User: How does this 74-residue minibinder sit on its target, a bacterial DUF5615 domain-containing protein?

Target: MAIQYLLDEHLSPTYRSQLVRRNPELVVRIIGDLDVPPKGTSDPEILIWCETNGFILVTNNRKSMPRHLADHLASGRHIPGIFTIDANQSIGQTVEELIFIVEASFEDEYQDRIEYLPLSQ

Starting design: QRKISKKEQKIVRAQIKVVEAIHAVLKAQYLPLFHKPESKLSKKQKIKYKILFAQHKIVRAERKYLMDQLKASQ

Folding the sequences together gives this model.
């Protein structure tokens, strides 16, 4: 039940390479990988996949994702979490925070929530 | 199999709540340091950051241990 990340297809591949460099045991998948939803898969279908496979979704979609999560939950479904990244934050700072989350958070800490990175108090 | 009693399960659940409260305090202390660029942290703040990160890992491990005790009693 360790925290695992699925990266949105629009995110730089640098996010995965830096995450794995910092924590080689971290499971990071990208939309379009083998045995992962292909590029172009709808957001509702991605949320179902994340629920089934136990992944936190990492995305830059702050506009429609809250509605998709609300619909997902209203259908009686769950998800380990959704993080939206801040385009104004450096890749390095975002990677550091994602590493902190995976190493220091409870495995269910972000269940059924959307968090706007960087985390606030 | 080492099942814990209903009384012991109640104690473990209380311990989990304490551990979760400690986690919240540590996170409140950690986040302001995380949001500062490393070049803006004093030497004491860098040490505090490392200690808080280690404390988070300890608290995470303790909660997992307590949760596993409850799961073993199901």
């Amino acid at each position: 039940m360790a925290i695992q990340y699925l990266l949105d297809e629009h995110l730089s591949p640098t996010y995965r390479s830096q995450l794995v460099r910092r924590n080689p045991e971290l499971v990071v998948r990208i939309i379009g990988d083998l045995d992962v939803p292909p590029k172009g898969t709808s957001d509702p279908e991605i949320l179902i996949w994340c629920e089934t496979n136990g992944f936190i979704l990492v995305t830059n979609n702050r506009k429609s994702m809250p509605r998709h999560l609300a619909d997902h939950l209203a259908s009686g479904r769950h998800i380990p979490g959704i993080f939206t990244i801040d385009a104004n934050q450096s890749i390095g700072q975002t990677v550091e925070e994602l590493i902190f989350i995976v190493e220091a958070s409870f495995e269910d800490e972000y269940q059924d929530r959307i968090e706007y990175l960087p985390l606030s108090q | 199999q080492r099942k814990i009693s209903k009384k012991e399960q109640k104690i473990v659940r209380a311990q989990i709540k304490v551990v979760e409260a400690i986690h919240a305090v540590l996170k409140a202390q950690y986040l302001p340091l995380f949001h500062k660029p490393e070049s803006k942290l004093s030497k004491k703040q860098k040490i505090k950051y490392k200690i808080l990160f280690a404390q988070h890992k300890i608290v995470r491990a303790e909660r997992k241990y307590l949760m596993d005790q409850l799961k073993a009693s199901q």

Reply: All structures and binding effects here are predicted, not measured. Two binder helices lie against target residues 93 to 121, where Phe100 and Phe106 sit among acidic side chains. The binder's Tyr30, Phe53 and His56 surround Phe100, while its Glu20, His23, Val59 and Arg63 meet Phe106. Its Lys27, Lys57 and Arg63 form salt bridges with the target's Glu109, Glu103 and Asp108, respectively. Any residue numbered above 74 is the target's.

User: If we introduce Tyr30Gln + Leu31Arg, should the binder improve?

Reply: No, expect a steep decline. In the first helix, Gln30 still meets target Phe100, but Arg31 leaves Leu119 and Ser120 for Phe100, and the binder shifts. These positions may prefer hydrophobic side chains, though the two effects can't be separated.

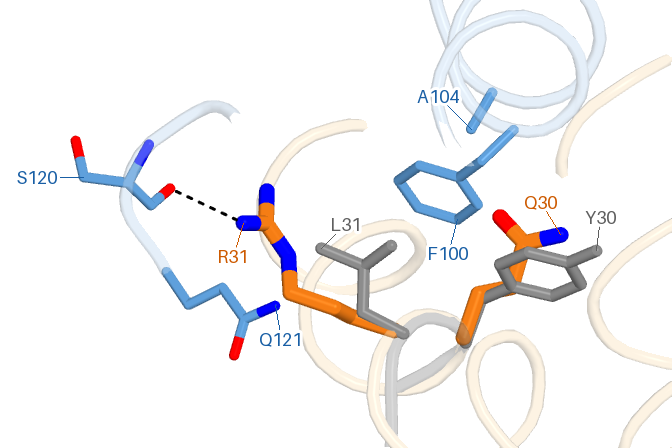
Tyr30Gln + Leu31Arg near target Phe100 and Gln121, with the old binder overlaid on the new pose, old side chains gray, new ones orange and target residues blue. In every panel, a dashed line is a polar contact in that particular model; the description keeps to bonds found in a majority of the models.

User: Is Lys57Leu an improvement over the starting design?

Reply: No, it's predicted to be on par. This second-helix position loses its salt bridge to target Glu103, and leucine only grazes Glu103 and Ala104, so the bridge seems dispensable. The start remains the working design, which only a better variant replaces.

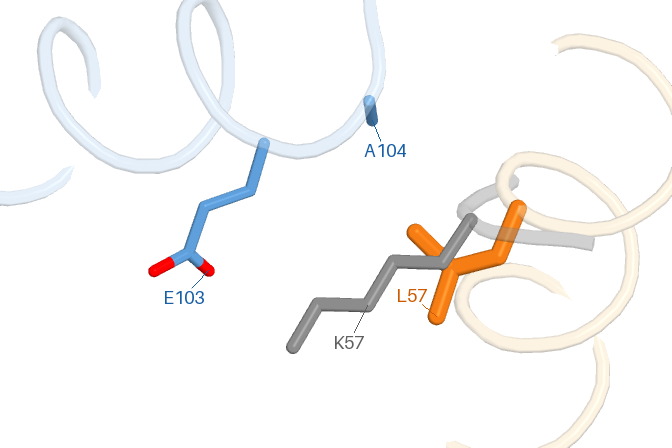
Lys57Leu beside target Glu103 and Ala104.

User: What is the expected affinity change for Glu20Lys + Arg63Asp?

Reply: A large predicted decrease. Both positions still touch target Phe106, but the salt bridge from 63 to Asp108 disappears. Aspartate probably repels that acid, although Lys20 may share the blame.

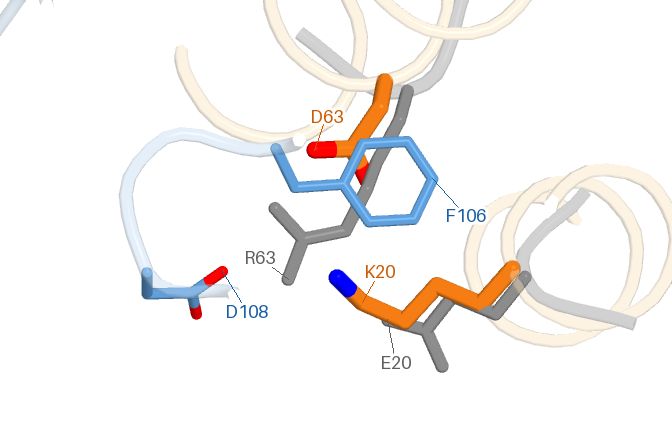
Glu20Lys + Arg63Asp with target Phe106 and Asp108.

User: What is the net effect of His23Leu + His56Leu?

Reply: A large loss in predicted binding. His23 normally rests on target Phe106 and hydrogen-bonds to Glu109, while His56 lies against Phe100 and Ala104. The variant can't be placed reliably, so a need for histidine's polarity or shape at either site is only a guess.

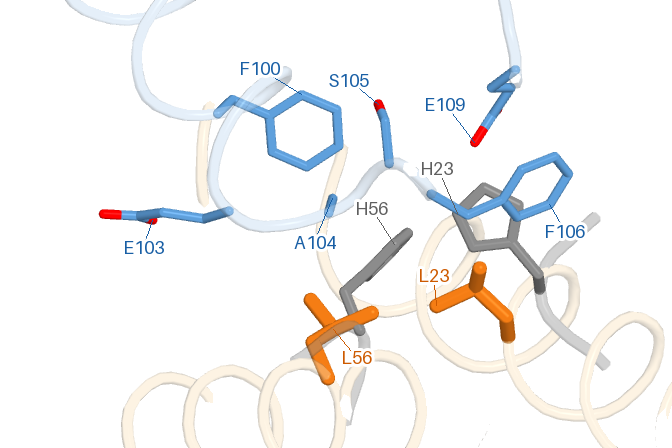
His23Leu + His56Leu with target Phe100, Ala104, Phe106 and Glu109.

User: Should we expect Tyr30Arg + Phe34Val to help?

Reply: No, expect a decline. Arg30 stays on target Phe100 and adds a salt bridge to Glu103. Val34 keeps Glu96 but trades Gln93 and Glu97 for Phe100, and neighboring binder His35 loses its hold on Pro118 and Leu119. The new bridge apparently can't cover those losses.

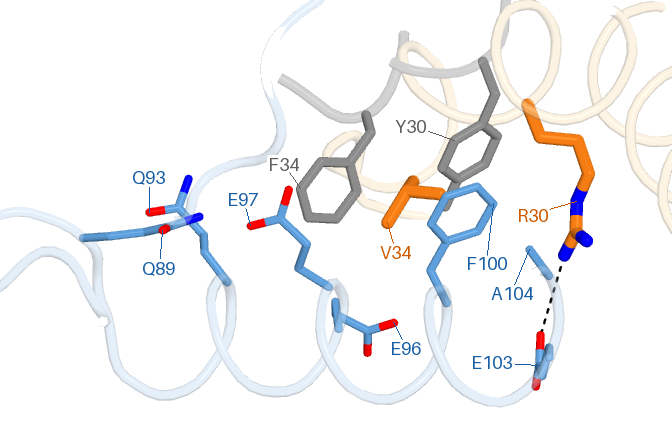
Tyr30Arg + Phe34Val among target Glu96, Glu97, Phe100 and Glu103.

User: Does Phe34Arg improve on the working design?

Reply: No, the prediction is about level. Like phenylalanine, arginine lies against target Glu96 and Glu97, and it adds a salt bridge to Glu96 and hydrogen bonds to the Gln93 and Glu96 backbone. These may simply compensate for the missing ring.

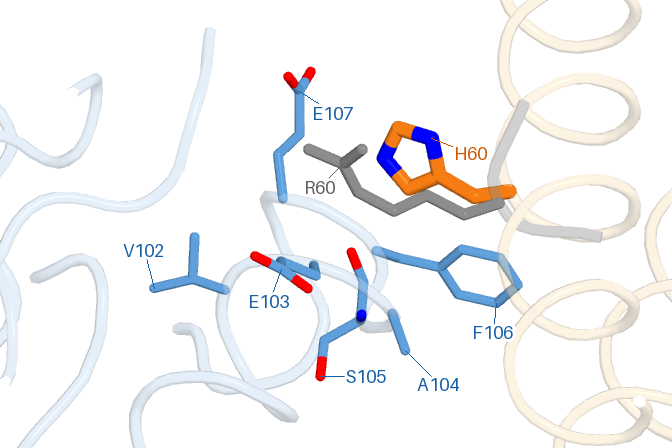
Arg60His is addressed separately from this change.

User: What is the expected affinity change for Arg60His?

Reply: A large predicted decrease. In the second helix, Arg60 lies along target Glu103, Ala104 and Ser105 and hydrogen-bonds to the Ser105 backbone. With histidine, no dependable binding arrangement emerges. Being shorter and mostly uncharged, it probably suits this site poorly.

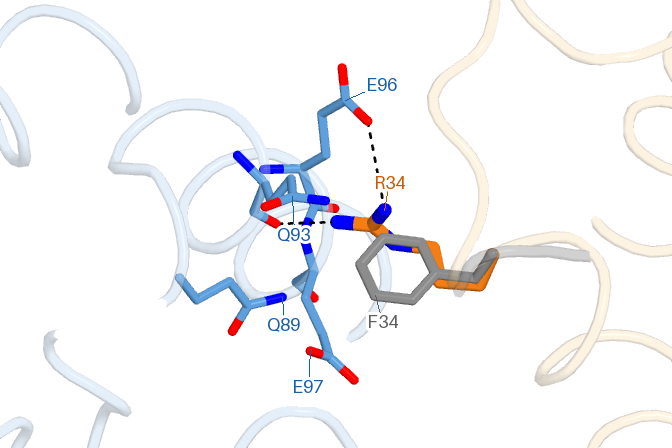
Phe34Arg beside target Gln93, Glu96 and Glu97.

User: What is the net effect of Leu31Asn + Lys57Glu?

Reply: A net loss in predicted binding. Position 31 leaves the target's Leu119, Ser120 and Gln121 for Phe100, and Glu57 loses the bridge to Glu103. The binder shifts, separating its His23 from Glu109. Poorer packing and charge repulsion are both plausible causes.

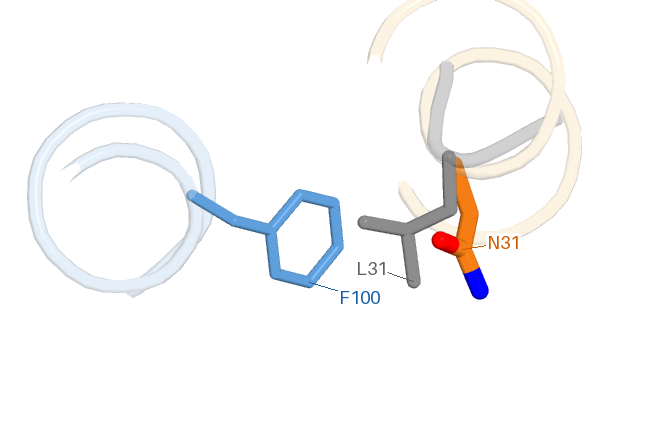
Leu31Asn near target Phe100, with the old binder overlaid on the new pose.

User: If we introduce Tyr49Lys, should the binder improve?

Reply: Yes, improvement is expected. In the second helix, tyrosine's hydrogen bond to target Glu96 becomes a salt bridge. Positive charge probably suits this acidic neighborhood. Lys49 joins the working design.

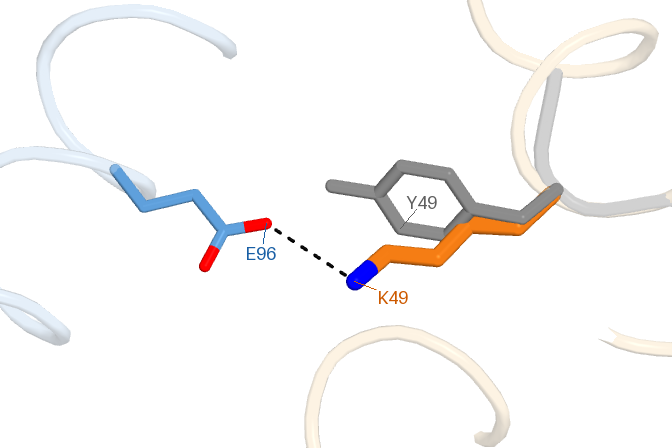
Tyr49Lys beside target Glu96.

User: Is Pro32Gln + Arg60Met an improvement on that?

Reply: No, it's a predicted step backward. Gln32 loses proline's contact with target Gln121. Met60 lies along Glu103 through Phe106 but can't donate arginine's hydrogen bond to the Ser105 backbone. Packing alone may be insufficient there, though either change could be responsible.

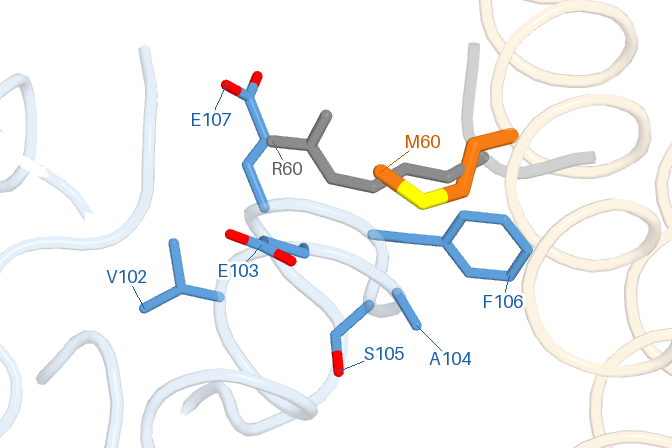
Arg60Met alongside target Val102 through Glu107.

User: How should affinity change with His23Glu + His35Met?

Reply: Expect a large decrease. In the working design, these histidines hydrogen-bond to the target backbone, His23 at Ala104 and His35 at Leu119. The variant has no trustworthy placement. Methionine can't donate such a bond, and glutamate adds an acid near Glu109, so either might hurt.

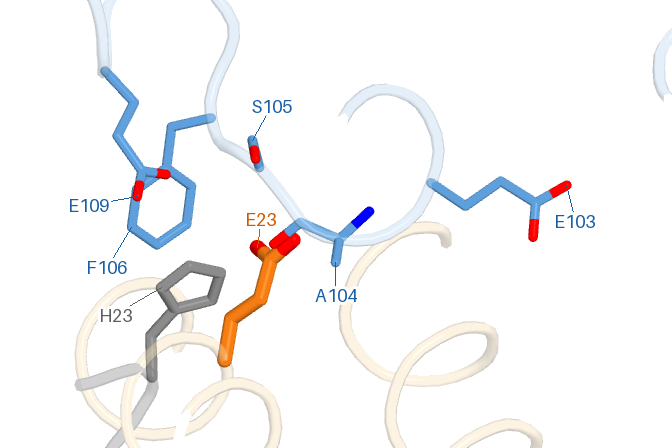
His23Glu with target Ala104, Phe106 and Glu109.

User: What does His23Gln + Arg63Tyr do to binding overall?

Reply: No net effect is predicted. Both positions stay on target Phe106. Gln23 hydrogen-bonds to Glu109 instead of Ala104, and Tyr63 replaces the Asp108 salt bridge with a hydrogen bond. Neutral donors seem adequate here, at least together.

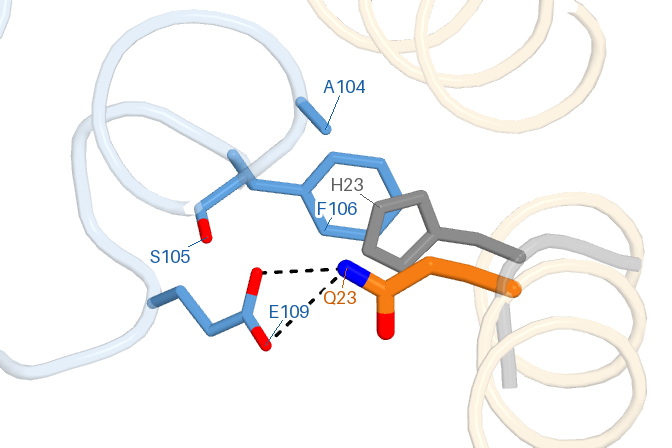
His23Gln with target Ala104, Phe106 and Glu109.

User: Should Leu31Asn on its own improve the binder?

Reply: No, expect a decline. Leucine rests against target Leu119 and Gln121, whereas asparagine only brushes Ser120 and Gln121, and binder Pro32 loses Gln121 too. This single change suggests that the target's tail favors a hydrophobic partner.

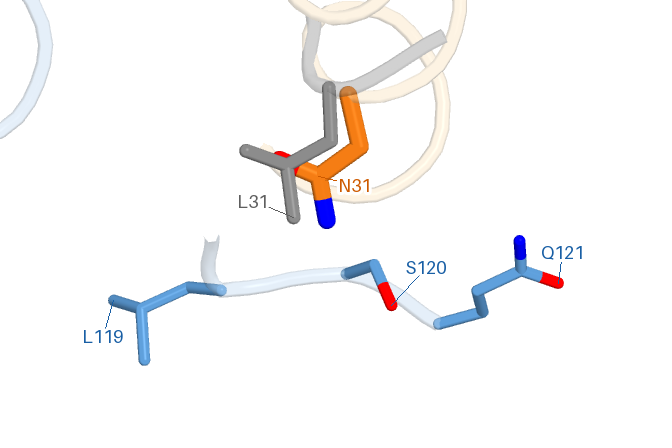
Leu31Asn beside target Leu119, Ser120 and Gln121.

User: Is Arg60Lys + Tyr65Phe better than the working design?

Reply: No, it's predicted to be on par. Lys60 keeps the hydrogen bond to the target's Ser105 backbone and adds one at Val102, so another long, positive side chain seems to serve. Neither residue at 65 makes steady contact with the target.

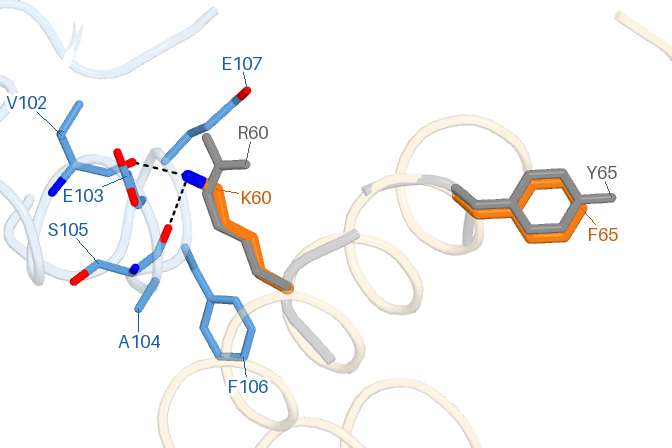
Arg60Lys + Tyr65Phe with target Val102 through Glu107.

User: What is the expected affinity change for Val19Leu + Lys49Arg?

Reply: A predicted increase, which the contacts don't explain. In the first helix, Leu19 only skims target Phe106, as valine does, and Arg49 loses the Glu96 salt bridge without finding a steady partner. Both changes enter the working design.

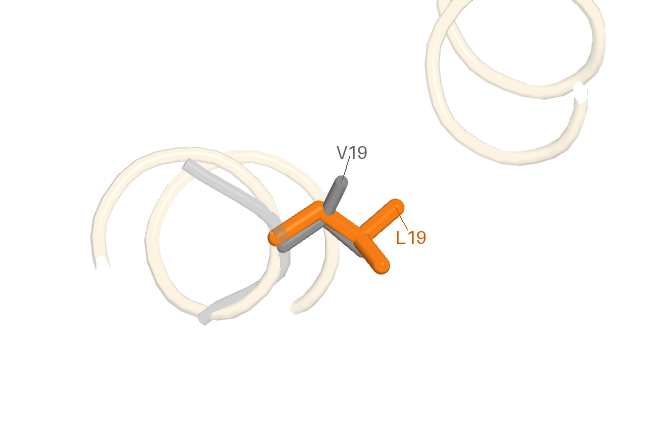
Val19Leu, with no target residue near enough to draw.

User: What is the net effect of Leu19Lys + Arg63Glu?

Reply: A large loss in predicted binding. Leu19 sits near target Phe106 and Arg63 pairs with Asp108, but the variant can't be positioned with confidence. As with Asp63, repulsion from Asp108 is plausible, though neither acid is tested alone.

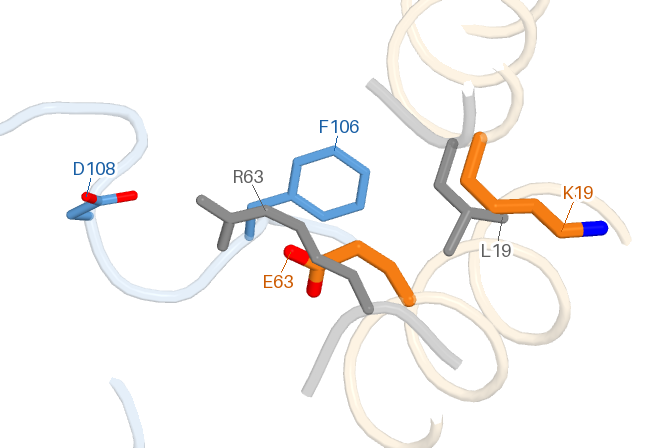
Leu19Lys + Arg63Glu with target Phe106 and Asp108.

User: If we introduce Lys57Leu + Arg60Lys, should the binder improve?

Reply: Yes, expect improvement. Leu57 gives up the salt bridge to target Glu103, while Lys60 hydrogen-bonds to the backbone of Val102 and Glu103 as well as arginine's partner, Ser105. Binder Phe34 also reaches Phe100, and His35 bonds to Glu97. Both changes appear in earlier neutral variants, so the gain may depend on their pairing or on the updated background. Both are carried forward.

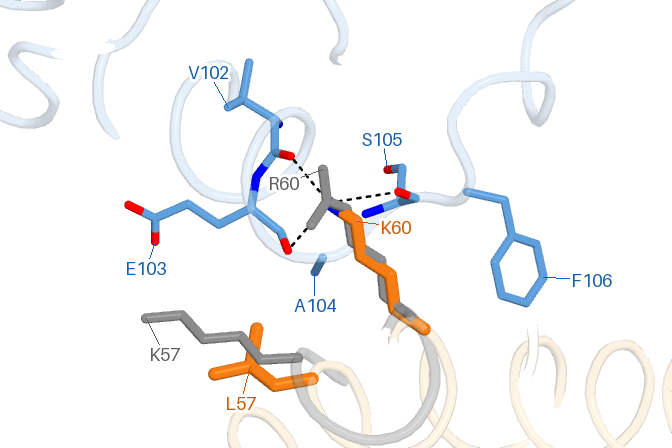
Lys57Leu + Arg60Lys alongside target Val102 through Phe106.

User: Is Phe53Val an improvement over the working design?

Reply: No, it's predicted to be far worse. From the second helix, Phe53 presses against target Phe100, while valine makes no steady contact, probably because it is too short. The contacts from binder Phe34 to Phe100 and His35 to Glu97 also disappear.

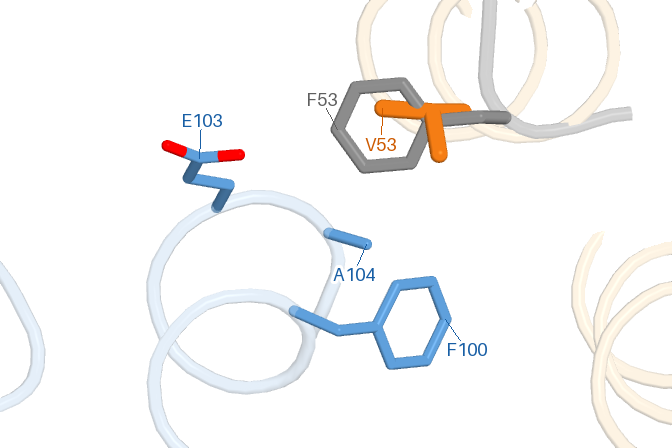
Phe53Val with target Phe100, Glu103 and Ala104.

User: Which design comes out best overall?

Reply: The one carrying Val19Leu + Tyr49Arg + Lys57Leu + Arg60Lys. It is predicted to bind far better than the start, with a confidently modelled interface.

Final design: QRKISKKEQKIVRAQIKVLEAIHAVLKAQYLPLFHKPESKLSKKQKIKRKILFAQHLIVKAERKYLMDQLKASQ

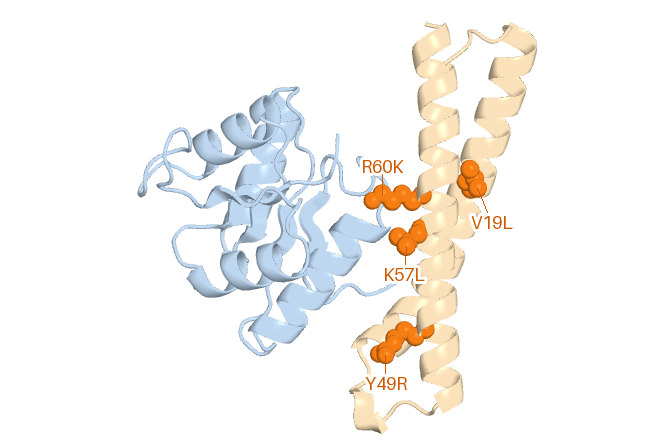
The final complex, with the target pale blue, the binder pale orange and side chains that differ from the start as orange spheres.

User: What does this target want from a binder?

Reply: The predictions favor covering its two phenylalanines: Phe100 with binder Tyr30, Phe34, His56 and a large ring at 53, and Phe106 with Glu20, His23, Val59 and Arg63. They also favor hydrophobic leucine at 31 against the target's tail, and a long, positive hydrogen-bond donor at 60 for the backbone around Ser105.

Near the target's acids, they favor positive charge at 49 and donors at 23 and 63, and they tolerate arginine at 34. Binder Lys27 and His35 supply further polar contacts, though neither is tested alone, while 57 needs no salt bridge.

They argue against valine at 53, histidine at 60 and asparagine at 31. Less certainly, since the evidence comes from paired changes, they discourage acids at 23, 57 and 63, and giving up the ring at 30 or the histidines at 35 and 56.